# Mutating a nanobody against the RPGRIP1 C2 domain

The target is the C2 domain of human X-linked retinitis pigmentosa GTPase regulator-interacting protein 1 (RPGRIP1).

Target sequence: GGRKAQEEEFRSESWEPQNELWIEITKCCGLRSRWLGTQPSPYAVYRFFTFSDHDTAIIPASNNPYFRDQARFPVLVTSDLDHYLRREALSIHVFDDEDLEPGSYLGRARVPLLPLAKNESIKGDF

Starting nanobody, numbered sequentially rather than by an antibody scheme: EVQLVESGGGLVQPGGSLRLSCAASGFSFRFFWMYWVRQAPGKGLEWVSEINYDGSSTKYADSVEGRFTISRDNAKNTLYLQMNSLRPEDTAVYYCAKSDVSGLHLLAVLESRGQGTLVTVSS

All structures and outcomes here are computed, and none has been confirmed by experiment.

## Trial 1: Phe31Tyr, Phe32His and Ser102Trp

As far as predicted binding goes, Phe31Tyr, Phe32His and Ser102Trp together are highly detrimental. In the starting nanobody, Phe31 nestles among the target's Phe49, Asp80, His83 and Tyr84, Phe32 rests on target Glu88, and Ser102 hydrogen-bonds to target Asp53. The variant cannot be placed reliably on the target, and no single mutation can be blamed. The starting design remains the current lead.

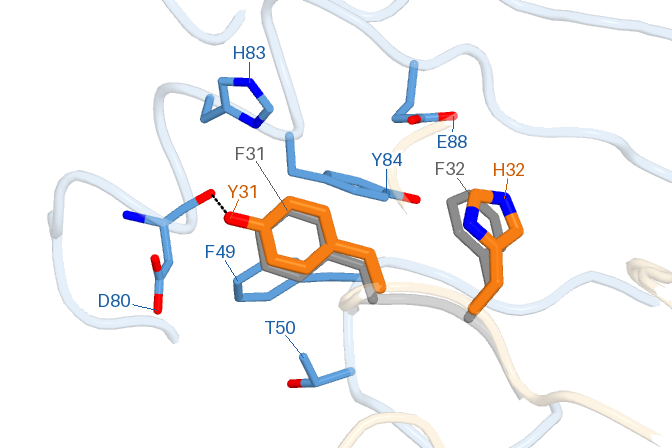
Phe31Tyr and Phe32His, with old side chains in gray, new ones in orange, and target residues including Phe49, Tyr84 and Glu88 in blue. The close-ups each come from a single predicted structure, whose polar contacts are dashed; only those that persist from model to model count as bonds in the text.

## Trial 2: Ser102Gly

Ser102Gly is evaluated for its effect on binding, and the prediction is neutral. This CDR3 position loses its backbone and side-chain hydrogen bonds to target Asp53. The binder's Glu111 gains one to target His93, which may compensate. Serine stays.

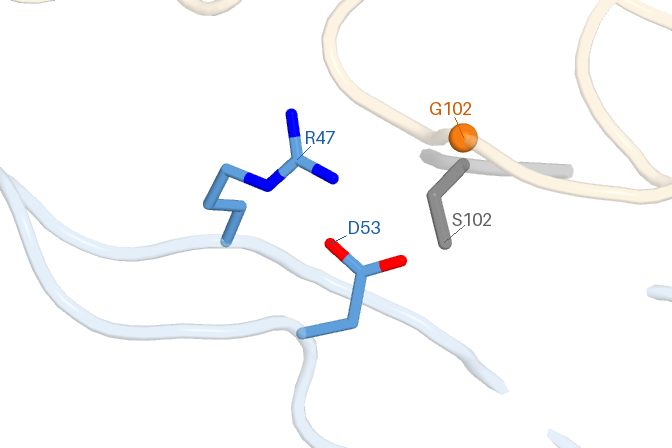
Ser102Gly beside target Arg47 and Asp53.

## Trial 3: Ser99Gln

The computed effect of Ser99Gln on binding is strongly unfavorable. Ser99 in CDR3 only grazes target Arg47, yet glutamine leaves the complex without a dependable structure. The longer side chain may disturb the base of the loop, and it is dropped.

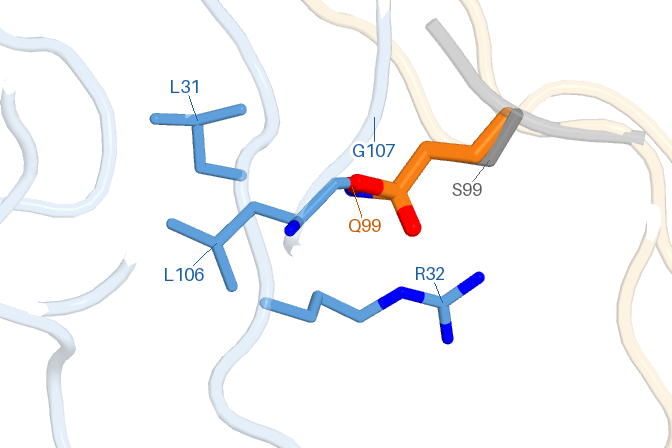
Ser99Gln with target Leu31, Arg32 and Leu106, the old binder overlaid on the new pose.

## Trial 4: Ser102Lys

The predicted affinity of the Ser102Lys variant comes out far behind the current lead. Lysine looks like a natural partner for target Asp53, but no convincing binding arrangement emerges. Its long, positive side chain may fit poorly beside target Arg47, which is also positive.

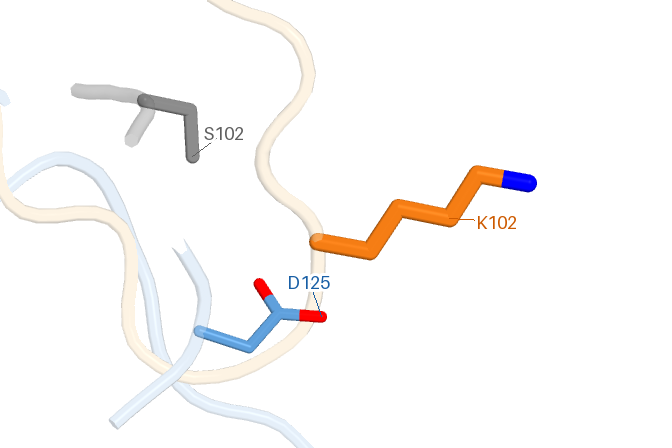
Ser102Lys with target Asp125, the old binder overlaid on the new pose.

## Trial 5: Trp33Asn

After Trp33Asn, binding is expected to be sharply reduced. Trp33 in CDR1 lies against target Arg47, and aromatic rings make good partners for arginine's flat, charged group. Asparagine offers much less surface, which may be why the variant's position on the target becomes uncertain.

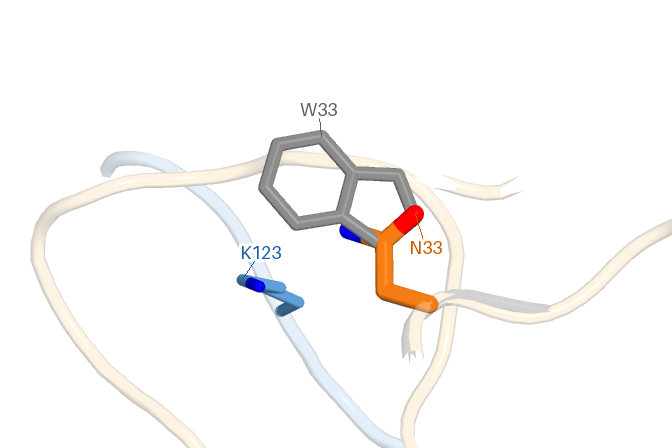
Trp33Asn with target Lys123, the old binder overlaid on the new pose.

## Trial 6: Ala108Ile

For modelled binding, Ala108Ile is highly detrimental. Ala108 in CDR3 brushes the target's Phe95, Glu101, Pro102 and Tyr105. Light contact need not mean spare room: the isoleucine variant has no trustworthy placement, perhaps because its branched side chain crowds these neighbors.

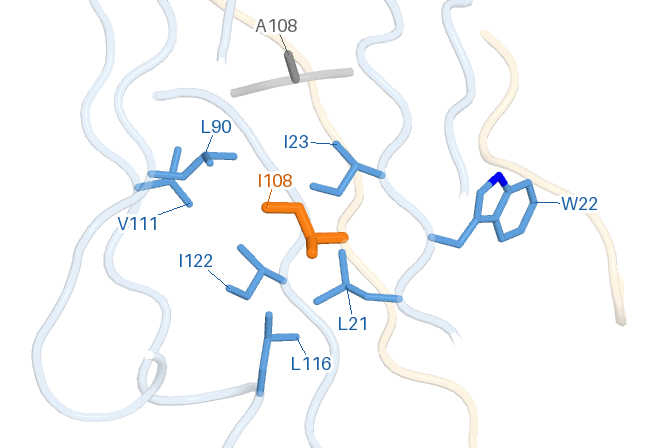
Ala108Ile with target Trp22, Leu90 and Val111, the old binder overlaid on the new pose.

## Trial 7: Phe32Arg

When Phe32Arg is assessed for binding, the computed call is strongly unfavorable. Phe32 in CDR1 leans on target Glu88, so arginine could in principle form a salt bridge. Instead the complex becomes poorly defined, suggesting that the ring's shape matters more than an opposite charge.

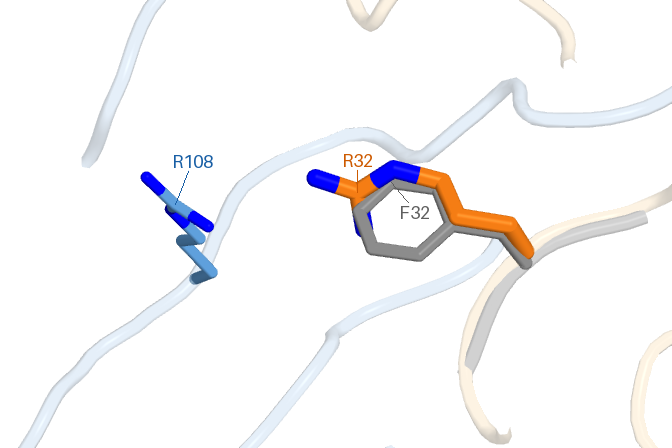
Phe32Arg with target Arg108, the old binder overlaid on the new pose.

## Trial 8: Arg30Glu, Tyr53Trp and Ser102Gly

Arg30Glu, Tyr53Trp and Ser102Gly have essentially no net effect on predicted binding. Position 30 in CDR1 gives up its salt bridge to target Asp80, while tryptophan in CDR2 takes over tyrosine's contact with target Thr50. Gly102 keeps a backbone hydrogen bond to target Asp53.

Elsewhere, the binder's Ser28 and Phe31 let go of target His83, while Phe32 and Glu111 gain packing against target Tyr84 and Arg108, respectively. Gains and losses may cancel, and none of the mutations is kept.

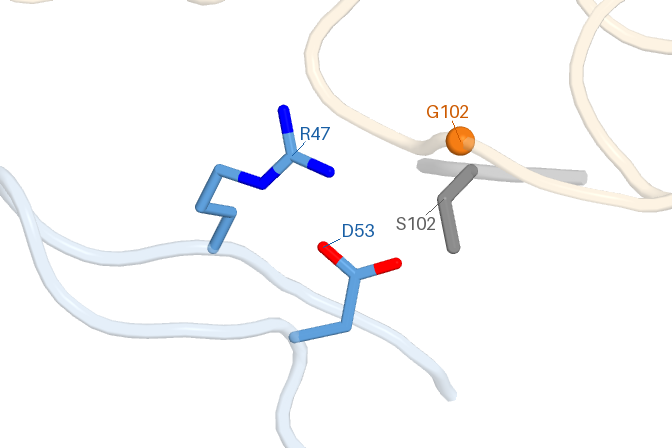
Ser102Gly in the combined variant, with target Arg47 and Asp53.

## Trial 9: Ser102His

Set against the current lead, the Ser102His variant comes out even in predicted affinity. Histidine preserves serine's hydrogen bonds to target Asp53 and adds packing there, so a larger polar residue can fit. Other shifts, including a new salt bridge from binder Asp100 to target Arg110 and a lost hydrogen bond from binder Tyr35 to target Arg47, bring no net gain. Serine stays.

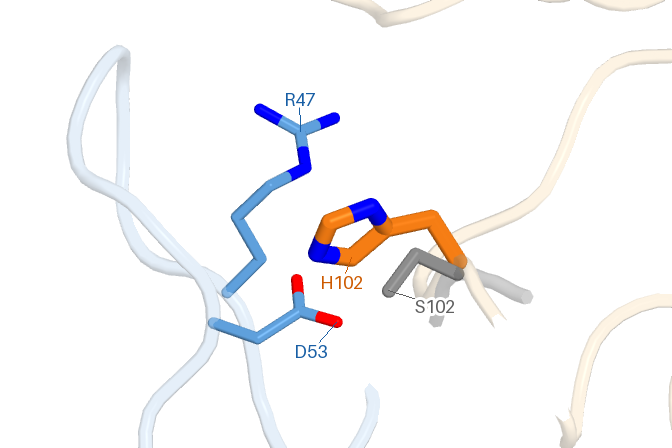
Ser102His beside target Arg47 and Asp53.

## Trial 10: Phe31Asn, Trp33Gly and Val101Ile

Binding after Phe31Asn, Trp33Gly and Val101Ile is predicted to be greatly reduced. CDR1 loses the rings that meet target Phe49, Tyr84 and Arg47, while the CDR3 side chain that touches target Val45 and His93 grows. No reliable complex results. The missing aromatics are a plausible cause, though this trial cannot separate the mutations.

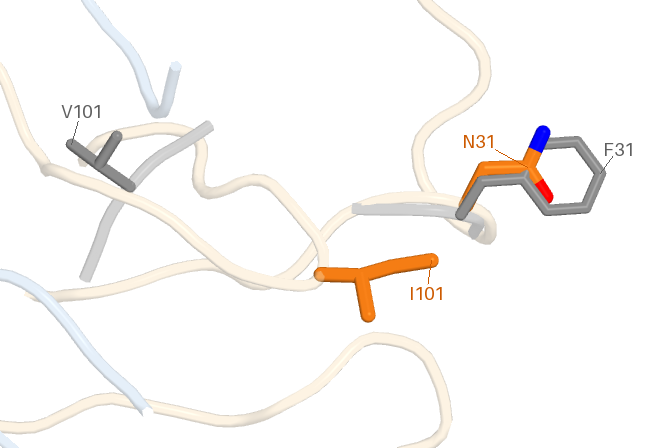
Phe31Asn and Val101Ile, the old binder overlaid on the new pose, with no target residue close enough to draw.

## Trial 11: Trp33Tyr, Val101Ile and Leu104Arg

As far as predicted binding goes, Trp33Tyr, Val101Ile and Leu104Arg together are beneficial. Tyr33 keeps an aromatic ring against target Arg47. Ile101 retains valine's contacts with target Val45 and His93 and also reaches Tyr46 and Phe95, a largely hydrophobic patch suited to an aliphatic side chain. In CDR3, Leu104 only skims target Glu101, whereas Arg104 forms a salt bridge with target Asp55.

Target Arg47 also trades its hydrogen bond with binder Tyr35 for one with the backbone of binder Phe31. The credit belongs to the combination, and all three mutations enter the current lead.

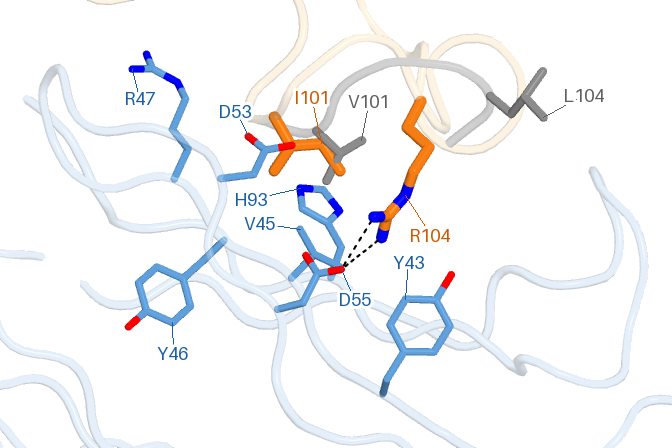
Val101Ile and Leu104Arg with target Val45, Tyr46, Asp55 and His93.

## Trial 12: Asn52Ser

Asn52Ser is evaluated for binding, and the predicted verdict is neutral. Neither side chain at this CDR2 position makes lasting contact with the target. Farther away, binder Ala108 engages target Glu101, Pro102 and Tyr105, while binder Arg104 loses its salt bridge. The mutation is not retained.

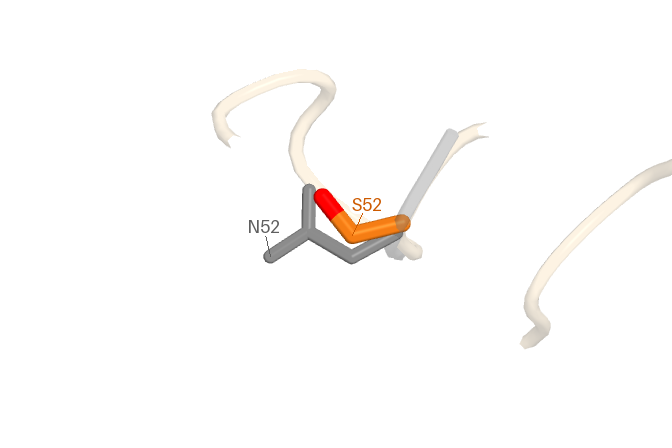
Asn52Ser, with no target residue close enough to draw.

## Trial 13: Leu106Ala

The computed effect of Leu106Ala on binding is negligible. Neither residue at this CDR3 position holds on to the target. Binder Arg104 swaps its salt bridge for a hydrogen bond to target Tyr43, Glu111 switches from target Arg108 to Arg110, and Ala108 meets target Pro102. The current lead keeps leucine.

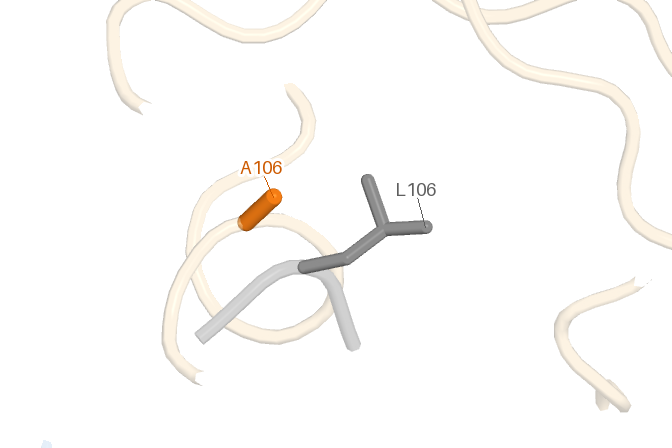
Leu106Ala, with no target residue near enough to show.

## Trial 14: Arg104Pro

The modelled affinity of the Arg104Pro variant falls behind the current lead. Proline loses the salt bridge to target Asp55 and makes no stable contact of its own. Binder Glu111 also parts from target Arg108, and new contacts elsewhere do not make up the difference.

The Asp55 bridge disappears without penalty in trials 12 and 13, so proline's constraint on the loop backbone may be part of the cost. Arginine stays.

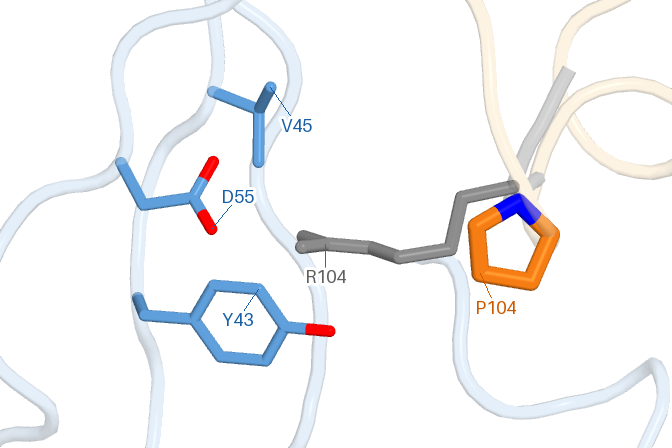
Arg104Pro with target Tyr43, Val45 and Asp55.

## Trial 15: Ile101Phe

After Ile101Phe, predicted binding is reduced. Phenylalanine still touches target Val45, His93 and Phe95 and adds a backbone hydrogen bond to Arg47, but it loses Tyr46. Polar contacts shift as far away as CDR1, where Ser28 loses its bond to target His83. The rigid ring may be too bulky to sit here without displacing its neighbors, and it is dropped.

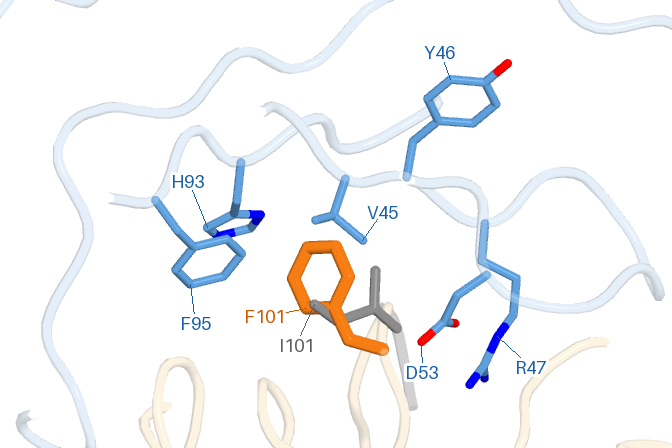
Ile101Phe among target Val45, Tyr46, Arg47, His93 and Phe95.

## Trial 16: Ile101Leu

For expected binding, Ile101Leu is slightly beneficial. Leucine keeps isoleucine's contacts with target Val45, Tyr46, His93 and Phe95 and also reaches target Asp53. The side chains are the same size, so branching farther from the backbone probably gives a slightly closer fit. Leu101 joins the current lead.

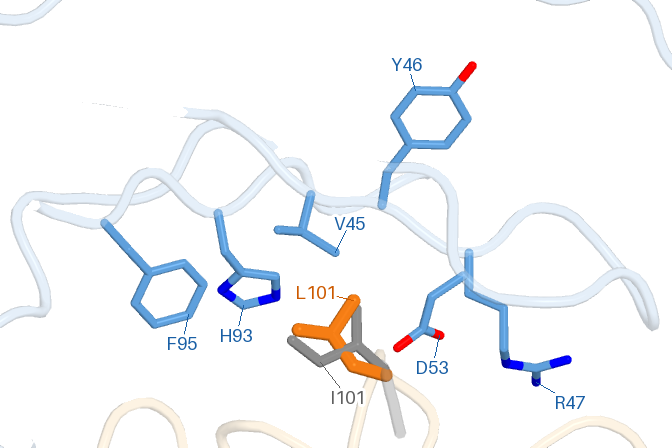
Ile101Leu among target Val45, Tyr46, Asp53, His93 and Phe95.

## Trial 17: Leu106Ala

Leu106Ala is evaluated again, now alongside Leu101, and the predicted call on binding is slightly favorable. The position still has no persistent target partner, and the contacts do not explain the gain. Given the neutral result in trial 13, this small benefit may depend on the surrounding sequence. Ala106 is carried forward.

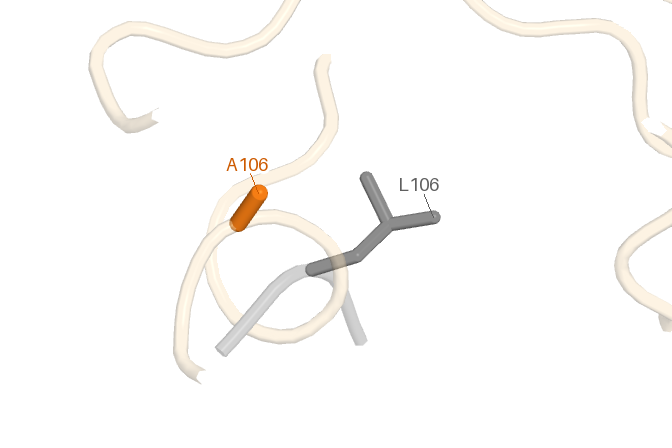
Leu106Ala in the Leu101 background, with no target residue close enough to draw.

## Trial 18: Ser102Gly

In the updated lead, the computed effect of Ser102Gly on binding is unfavorable. Glycine keeps the backbone hydrogen bond to target Asp53 but has no hydroxyl for the side-chain bond. Binder Arg104 and His105 pick up target Glu101, while Asp100 loses packing against target Ser91 and Glu111 loses its salt bridge to target Arg108.

The same mutation is neutral in the starting design, so the altered CDR3 may be less tolerant of glycine's flexibility. Serine stays.

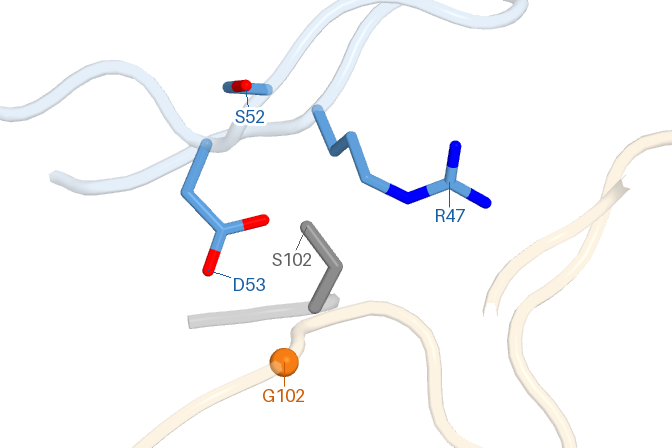
Ser102Gly with target Arg47, Ser52 and Asp53.

## Trial 19: Tyr53Glu

The predicted affinity of the Tyr53Glu variant comes out level with the current lead. Glutamate maintains the CDR2 contact with target Thr50 and adds a salt bridge to target Arg47, which binder Ser102 now also engages. However, binder Asp100 loses its hold on target His93, possibly offsetting those gains. Tyrosine stays.

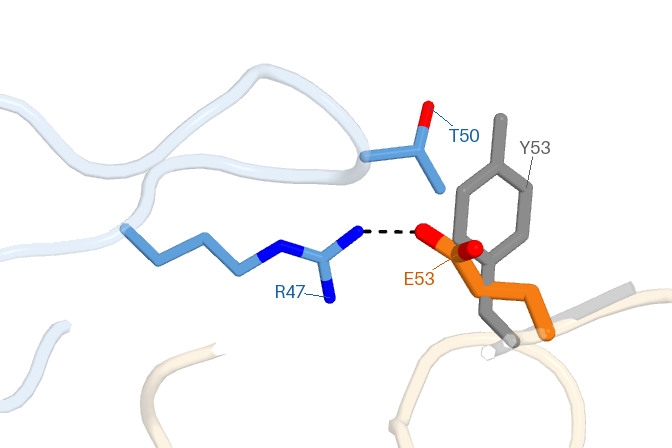
Tyr53Glu beside target Arg47 and Thr50.

## The final design

The best design comes from trial 17 and carries Trp33Tyr, Val101Leu, Leu104Arg and Leu106Ala. It is predicted to bind far better than the starting nanobody, with moderate confidence in the modelled interface.

Final sequence: EVQLVESGGGLVQPGGSLRLSCAASGFSFRFFYMYWVRQAPGKGLEWVSEINYDGSSTKYADSVEGRFTISRDNAKNTLYLQMNSLRPEDTAVYYCAKSDLSGRHALAVLESRGQGTLVTVSS

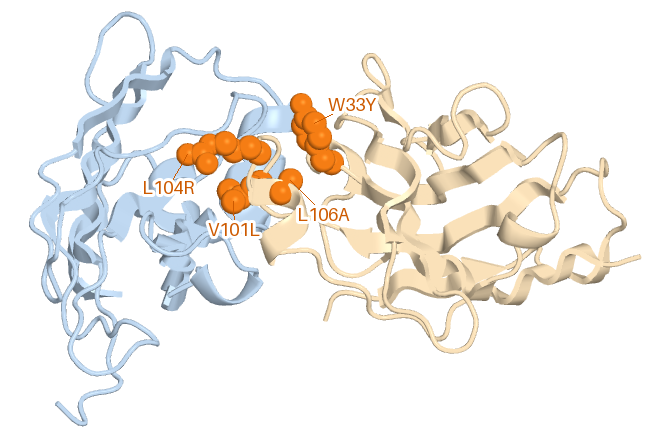
The final complex, with the target in pale blue, the binder in pale orange and the mutated side chains as orange spheres.

## What this target wants from a binder

In CDR1, the predictions favor aromatic side chains: Phe31 against target Phe49 and Tyr84, Phe32 against target Glu88, and tyrosine or tryptophan at 33 against target Arg47. Polar contacts flank them, from Ser28 to target His83 and Glu88 and from Arg30 to target Asp80, although the latter is lost in a neutral combination.

In CDR3, they favor a medium-sized aliphatic residue at 101, preferably leucine, for the target patch around Val45, Tyr46, His93 and Phe95. Position 102 suits serine, or histidine in the starting background, as a hydrogen-bond partner for target Asp53. Arginine is preferred to proline at 104, though its salt bridge is absent from the final model. The binder's Asp100, His105, Val109 and Glu111 also contact the target's strands, but no trial tests them.

The predictions argue against removing the CDR1 rings, and against glutamine at 99, phenylalanine at 101, lysine at 102, isoleucine at 108 and, in the final loop, glycine at 102. A nearby opposite charge is not enough to justify a mutation here, since the side chain apparently has to fit the space as well.